# Fitting a nanobody to sodium/calcium exchanger regulatory protein 1-like 3

The surface this nanobody covers combines helices rich in methionine and leucine, loops bearing both positive and negative charges, and the faces of several strands. It belongs to sodium/calcium exchanger regulatory protein 1-like 3, from Pleocyemata. Every structure and binding outcome here is a computational prediction, and none comes from an assay.

Target sequence: MVQFNGTYKMEKNENLEALLEVMEVGMIMRKIALMTKPKVEVKVDDDDTWTIITHGLRRTVTWKFSLGEEKEFTSLDGNKFKASFTLEGDKLIRHNNGGNEAQLDFVREFTDYGIIQHITHRPTGTKCTRTFKRV

Starting nanobody: QVKLQESGGGLVQPGGSLRLSCASSVPNFGSFIFGWYRQAPGKQRELVAGILDEENSHYADSVKGRFTISRDDAKNTVFLQMNSLTTEDTAVYYCNALNLYSDSIYQYWGQGTQVTVSS

Modelled complex:
């Protein structure tokens, strides 16, 4: 039985550089990106309300939602988007709702070790994973 | 919306200097990695410098020792100091912001500023 609640720290990227390359990110920026280590906090309340706090370099973003609920969220870059989240087993799946052809799909898989974030670039099918360790 | 606006381009003689600025309206400026790219006519866009923080900056070999990238988080501005310019540095220079800190990966581009190195 996987526990969702916790604090998770970025530990490892697999194929992130290939994903960034198809997004036309230059090599120096790709190498710098591999040095970043974000932190995420997850809390699921008794009423199944989710809180996800993402810690960037100097700022945090808090998302609060119920599964299946369409809401407007603000990302770390200040962009607003509409999405809903579903849980399929141990996988939290983001469903973007509304107009923007988001090029990336995101799935957070909770494991005993932490979170495996699965990212797919839709136009090319390029996939990467980002592994966060439970701390 | 994320908005990047470059300034400081222009015409300069070989051996001269220019300082490019990139003003950013992103609310979480400190969460971004910034880079300067350039594109000369008929060539592919190339990265010339990138910066994570004040202690972590990296440069293409063609500009090492001549260009310095810096960021001023209090002013939400990224700079590129360009010294000892040659005609090979003539290009449109673009500011770029990259964010990896959530379940999103976003990249933003400025509109570019022209740098022309000519006698």
């Amino acid at each position: 039985m996987v526990q969702f609640n916790g604090t998770y720290k970025m530990e490892k990227n697999e194929n992130l550089e290939a994903l960034l390359e198809v997004m036309e990110v230059g090599m120096i920026m790709r190498k710098i990106a591999l040095m970043t280590k974000p932190k995420v906090e997850v809390k699921v309340d008794d009423d199944d309300t989710w809180t996800i706090i993402t810690h960037g370099l100097r700022r945090t973003v808090t998302w609060k939602f119920s599964l299946g609920e369409e809401k407007e969220f603000t990302s770390l870059d200040g962009n607003k988007f509409k999405a809903s989240f579903t849980l399929e087993g141990d996988k939290l799946i983001r469903h973007n709702n509304g107009g923007n052809e988001a090029q990336l799909d995101f799935v957070r898989e909770f494991t005993d070790y932490g979170i495996i974030q699965h990212i797919t670039h839709r136009p090319t099918g390029t996939k990467c994973t980002r592994t966060f360790k439970r701390v | 919306q994320v908005k990047l606006q470059e300034s400081g381009g222009g015409l300069v003689q070989p051996g001269g200097s220019l300082r490019l600025s990139c003003a950013s309206s992103v609310p979480n400026f400190g969460s971004f990695i910034f880079g300067w790219y350039r594109q000369a006519p008929g060539k592919q866009r190339e990265l010339v410098a990138g910066i994570l923080d004040e202690e972590n900056s990296h440069y293409a070999d063609s500009v090492k020792g001549r260009f310095t990238i810096s960021r001023d988080d209090a002013k939400n501005t990224v700079f590129l100091q360009m010294n000892s310019l040659t005609t090979e540095d003539t290009a449109v220079y673009y500011c770029n912001a990259l964010n990896l800190y959530s379940d999103s990966i976003y990249q933003y581009w400025g509109q570019g500023t022209q740098v022309t190195v000519s006698s």

Residues are numbered sequentially along each chain, without an antibody numbering scheme. Substitutions are always in the binder, whose three variable loops are CDR1, CDR2 and CDR3. Each candidate is built from, and compared with, the working design: the best so far, initially the starting nanobody.

## G50S and L52N

In CDR2, Gly50 grazes the target's Ile28, Met29 and Ile32, while Leu52 rests against Ile32. Replacing both is predicted to be severely damaging, and the candidate is dropped. No reliable bound structure emerges, but polar groups plausibly suit this greasy helix poorly.

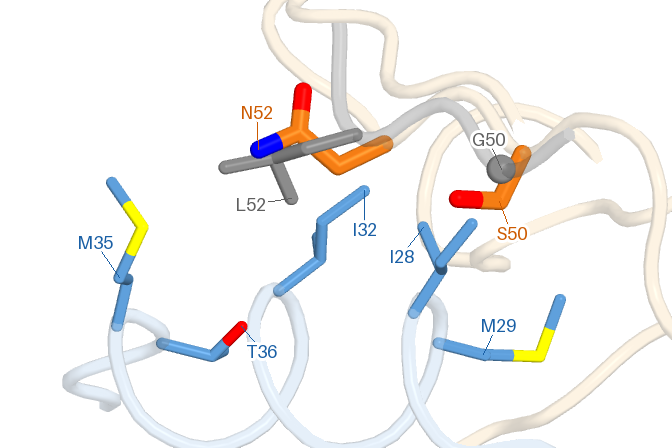
G50S and L52N near Ile28, Met29 and Ile32, with old side chains gray, new ones orange and target residues blue. Throughout, dashed lines are the polar contacts of just the one model drawn; some don't hold up in repeat predictions, and the text doesn't count them.

## N96F and L100A

Both sites are in CDR3. Asn96 brushes the target's Met29; Leu100 touches Ala33 and hydrogen-bonds through its backbone to Arg130. The pair is predicted to be damaging and is discarded. The binding geometry is uncertain, so crowding by phenylalanine and lost packing at alanine remain only possibilities.

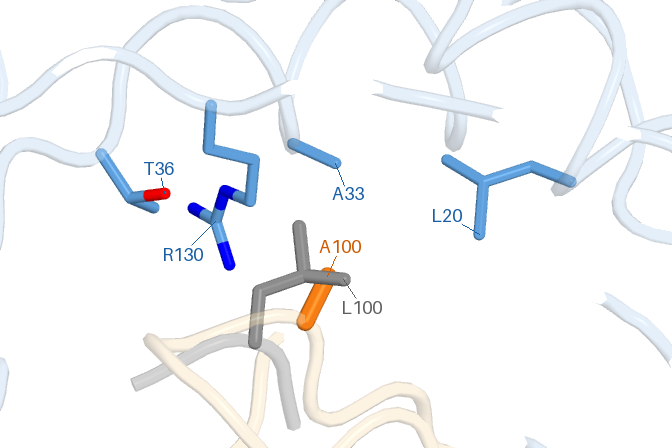
L100A beside target Leu20, Ala33, Thr36 and Arg130.

## N28V and L52W

Asn28 in CDR1 contacts the target's Arg59 and Leu76, hydrogen-bonding to the latter's backbone. Leu52 in CDR2 lies on target Ile32. These substitutions are predicted to be tolerated, with no real gain, so the working design stands.

Tryptophan extends to target Met35, whereas valine gives up the hydrogen bond and makes only faint contact. Gains and losses may cancel.

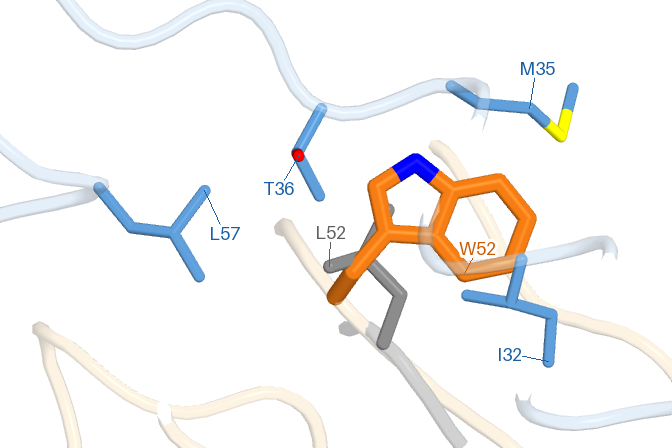
L52W with target Ile32, Met35 and Thr36.

## L100G and Q107Y

Within CDR3, Leu100 meets the target's Ala33 and Arg130, and Gln107 hydrogen-bonds to the backbone of Met23. A damaging effect is predicted, and neither change is kept. The complex cannot be modelled with confidence. Glycine may loosen the loop, or tyrosine may fail to replace the glutamine's bond.

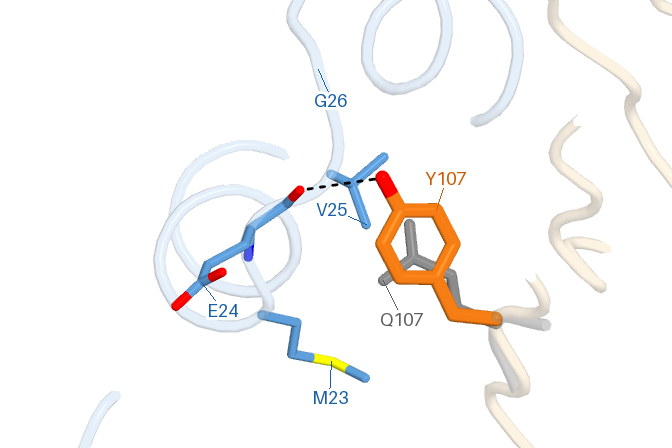
Q107Y alongside target Met23, Glu24, Val25 and Gly26.

## G35L and N99L

Gly35 in CDR1 sits just within reach of the target's Met29, and Asn99 in CDR3 lightly touches Leu76 and Asp77. Together the leucines are predicted to be highly damaging, so the working design is unchanged. No dependable structure results. One possibility is that position 35 lacks room for leucine.

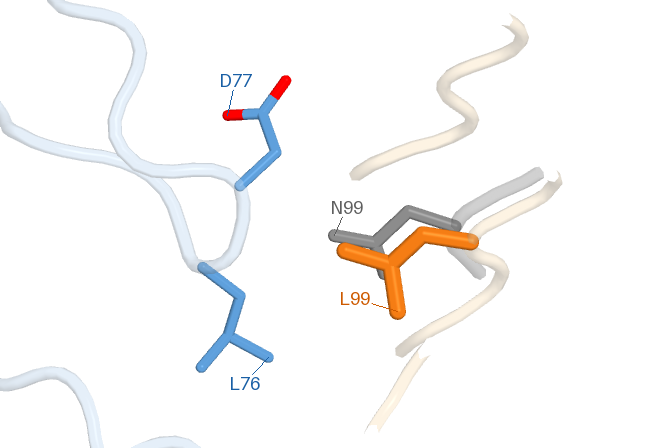
N99L next to target Leu76 and Asp77.

## N96L and D103L

In CDR3, Asn96 skims the target's Met29, while Asp103 contacts Trp63 and forms salt bridges with Arg94 and Arg108. This candidate is predicted to be damaging and is set aside. Its placement on the target is unresolved, though leucine at 103 could not balance the arginines' charge. Position 96 may also contribute.

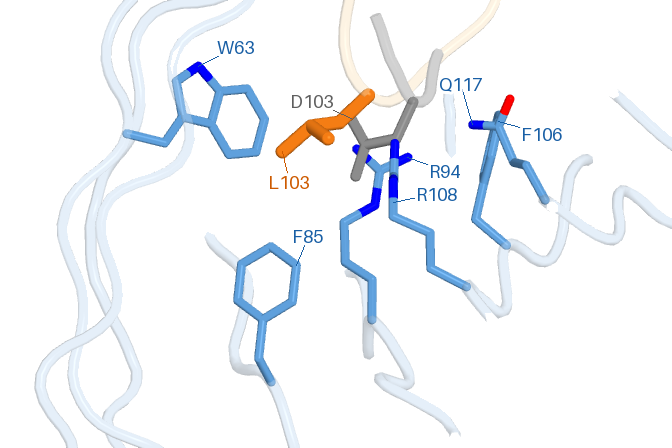
D103L among target Trp63, Arg94, Phe106 and Arg108.

## F32T and I33K

These CDR1 neighbours face different surfaces: Phe32 lies against the target's Asp77, and Ile33 against Met29, Ile32 and Ala33. The prediction is strongly damaging, and the pair is rejected. There is no trustworthy model to inspect, but burying lysine against a hydrophobic helix is probably costly, as may be losing the ring.

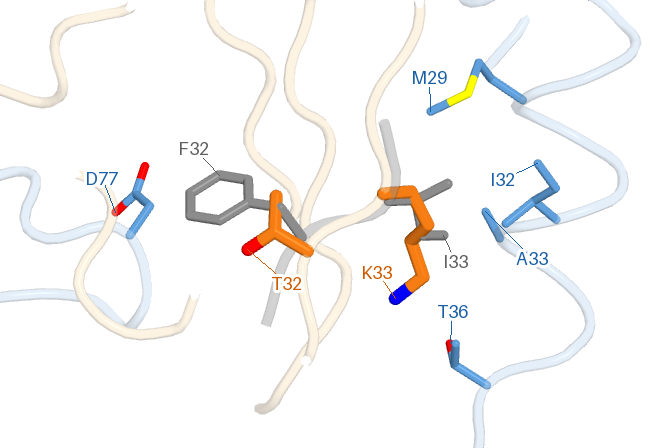
F32T and I33K with target Met29, Ile32, Ala33 and Asp77.

## G30E and Y106R

Gly30 in CDR1 makes marginal contact with the target's Leu57 and Arg58. Tyr106 in CDR3 leans on Asp77. The combination is predicted to be highly advantageous and becomes the working design.

Glu30 now lies against target Leu57 and Arg58, while Arg106 contacts Asn79 and forms a salt bridge with Glu101. The binder's Ser31 gains a hydrogen bond to the Leu57 backbone, although its Asp73 loses a salt bridge with Arg58. Each new charge faces an oppositely charged region, which likely helps, but their contributions cannot be separated.

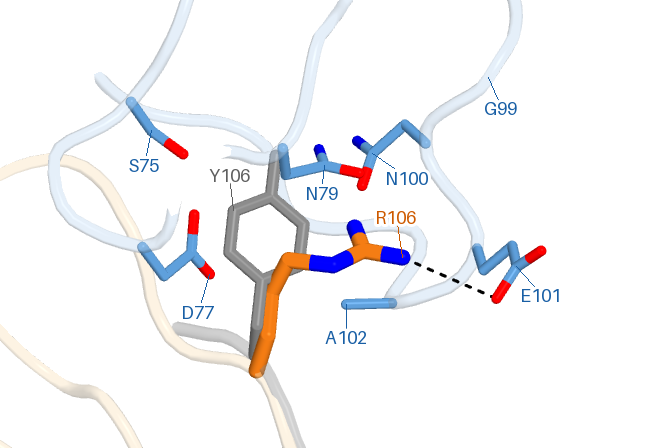
Y106R near target Asp77, Asn79 and Glu101.

## N99L and Y101S

In the working design's CDR3, Asn99 hydrogen-bonds to the target's Asp77, and Tyr101 touches Pro38, Gly56 and Leu76. This pair is predicted to be advantageous, and both substitutions are adopted.

Leu99 keeps contact with Asp77 without the hydrogen bond, and the Ser101 backbone bonds to target Arg130. The binder's Arg106 adds a salt bridge with Asp77. Removing the bulky ring may let the loop settle better. Since N99L is acceptable here, suspicion for the earlier setback shifts toward G35L, although the background differs.

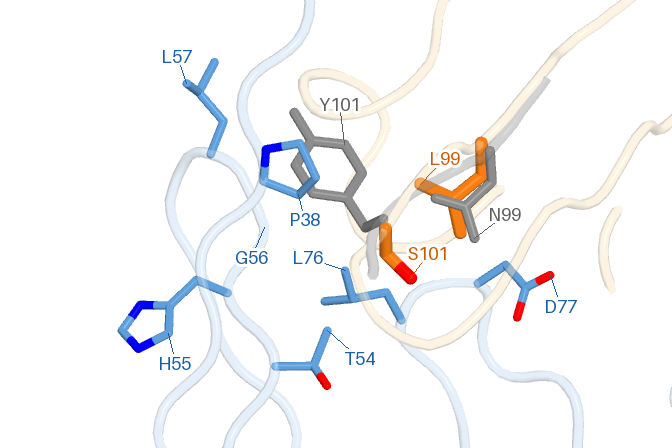
N99L and Y101S with target Pro38, Gly56, Leu76 and Asp77.

## H58G and L100V

His58 in CDR2 rests on the target's Ile32. Leu100 in CDR3 now reaches Leu16, Leu20, Ala33 and Arg130. Shrinking both is predicted to be advantageous, giving a new working design.

Gly58 and Val100 touch the target only lightly, and other contacts disappear, so the contacts do not explain the gain. Relief of crowding is one possibility.

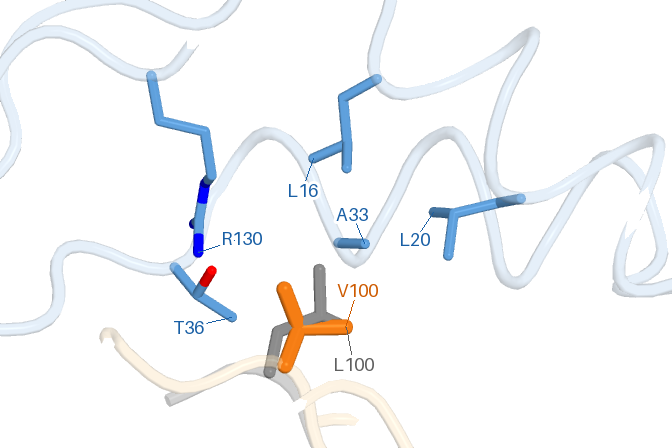
L100V amid target Leu16, Leu20, Ala33 and Arg130.

## G35V and S101L

Gly35 in CDR1 scarcely meets the target's Met29, and Ser101 in CDR3 bonds through its backbone to Arg130. Enlarging both is predicted to be very damaging; the working design stays.

Val35 presses on Met29, and Leu101 adds contacts with target Thr54 and Leu76 while retaining the backbone bond. However, the binder's framework Leu47 loses contact with Gly26 and Met29, and its Leu99 with Leu76. The extra bulk seems to displace existing packing.

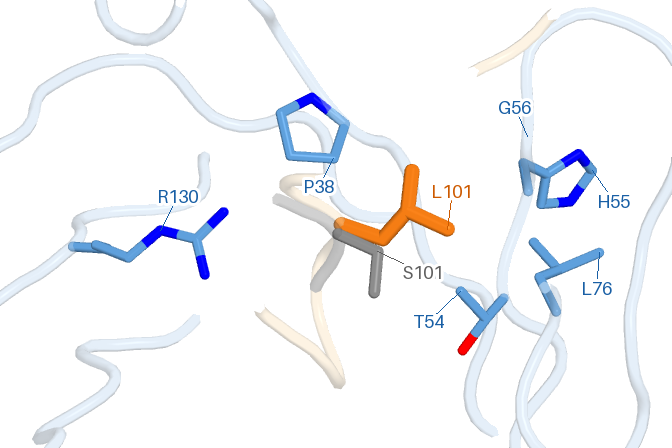
S101L beside target Thr54, Leu76 and Arg130.

## S31T and S102A

Ser31 in CDR1 hydrogen-bonds to the backbone of the target's Leu57. Ser102 in CDR3 touches Phe132 and uses its own backbone to bond with Arg108 and Gln117. The changes are predicted to be tolerated but bring no advance, and are not retained.

Those bonds survive, with Thr31 also touching target Gly56 and Ala102 touching Val40. The hydroxyl at 102 appears dispensable, probably because the backbone does the bonding.

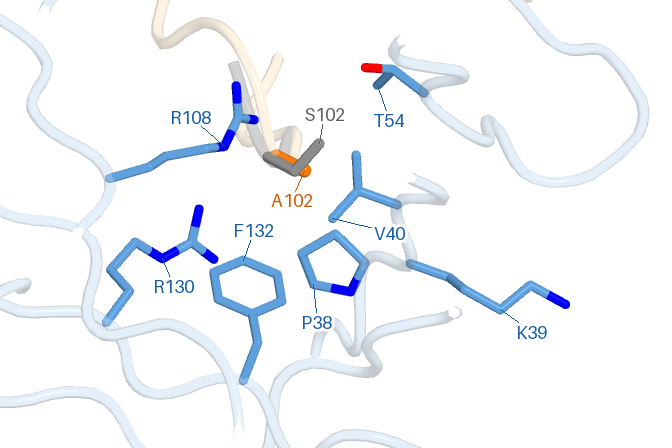
S102A with target Val40, Arg108 and Phe132.

## P27T and S31D

In CDR1, Pro27 sits against the target's Asp77, and Ser31 bonds to the Leu57 backbone. Predicted binding is about the same: the pair is tolerated but not adopted.

Thr27 extends to target Gly78, while Asp31 keeps the hydrogen bond and contacts Gly56, Leu57 and Leu76. Position 31 seems to accept several short polar side chains.

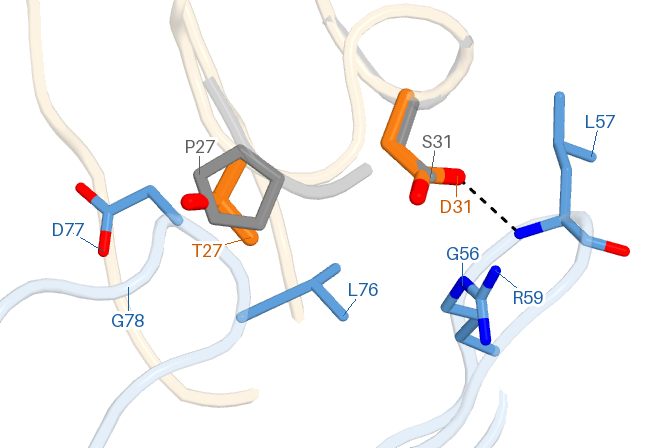
P27T and S31D by target Gly56, Leu57, Asp77 and Gly78.

## I105V and Y108F

In CDR3, Ile105 nestles against the target's Met23 and Leu104, and Tyr108 hydrogen-bonds to Asp77. These conservative substitutions are predicted to be tolerated, without displacing the working design.

Val105 keeps both hydrophobic partners. Phe108 loses the hydrogen bond, and the binder's Arg106 loses its salt bridge to Asp77, suggesting that neither link is essential.

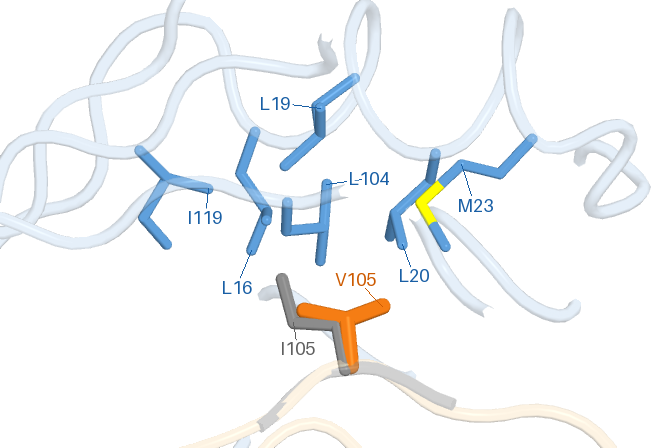
I105V near target Leu20, Met23 and Leu104.

## N28Y and G35Y

In CDR1, Asn28 touches the target's Arg59 and bonds to the Leu76 backbone, while Gly35 grazes Met29. The two tyrosines are predicted to be severely damaging and are discarded.

Tyr28 spreads over target Arg59 and Leu76 through Gly78 but lacks the hydrogen bond, and Tyr35 meets Ile28. The binder's Ile33 loses contact with Met29, and its Ser31 no longer bonds to Leu57. The rings probably push CDR1 out of place.

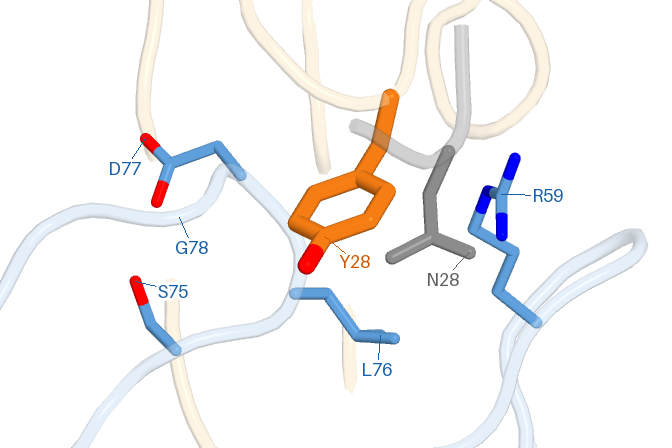
N28Y against target Arg59, Leu76, Asp77 and Gly78.

## The final design

The best design overall carries G30E, H58G, N99L, L100V, Y101S and Y106R. It is predicted to bind far better than the starting nanobody, with a confidently modelled interface.

Final sequence: QVKLQESGGGLVQPGGSLRLSCASSVPNFESFIFGWYRQAPGKQRELVAGILDEENSGYADSVKGRFTISRDDAKNTVFLQMNSLTTEDTAVYYCNALLVSSDSIRQYWGQGTQVTVSS

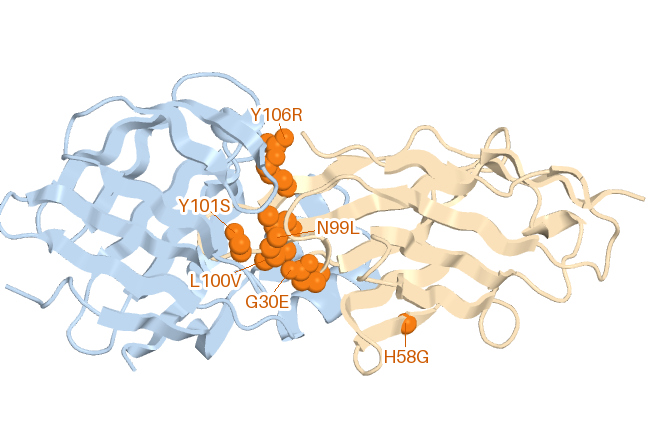
The final complex, with the target pale blue, the binder pale orange and side chains that differ from the start as orange spheres.

## What this target wants from a binder

The predictions favor hydrophobic cover for the target's Val25, Ile28, Met29, Ile32 and Ala33, supplied by binder Ile33, Leu47, Leu52 and Leu98. Leucine or valine's close relative isoleucine is a natural fit for such surfaces, and at binder position 105 either isoleucine or valine suits target Met23 and Leu104.

They also favor complementary charges. Binder Glu30 forms a salt bridge with target Arg59 in the final model, and Arg106 pairs with Asp77 and Glu101. A short polar residue at binder position 31 bonds to the target's Leu57 backbone.

In CDR3, the favored pattern is leucine at 99, valine at 100 and small residues at 101 and 102, whose backbones bond to target Arg130, Arg108 and Gln117. Binder Asp103, which ends up hydrogen-bonded to target Thr54, is best kept.

Above all, the predictions argue against enlarging binder Gly35, since every candidate that does so fares much worse. They also caution against bulk at 96 or 101, trimming 100 below valine, and new polar or charged groups facing the hydrophobic helix. All of these lessons come from paired substitutions, so each remains an inference.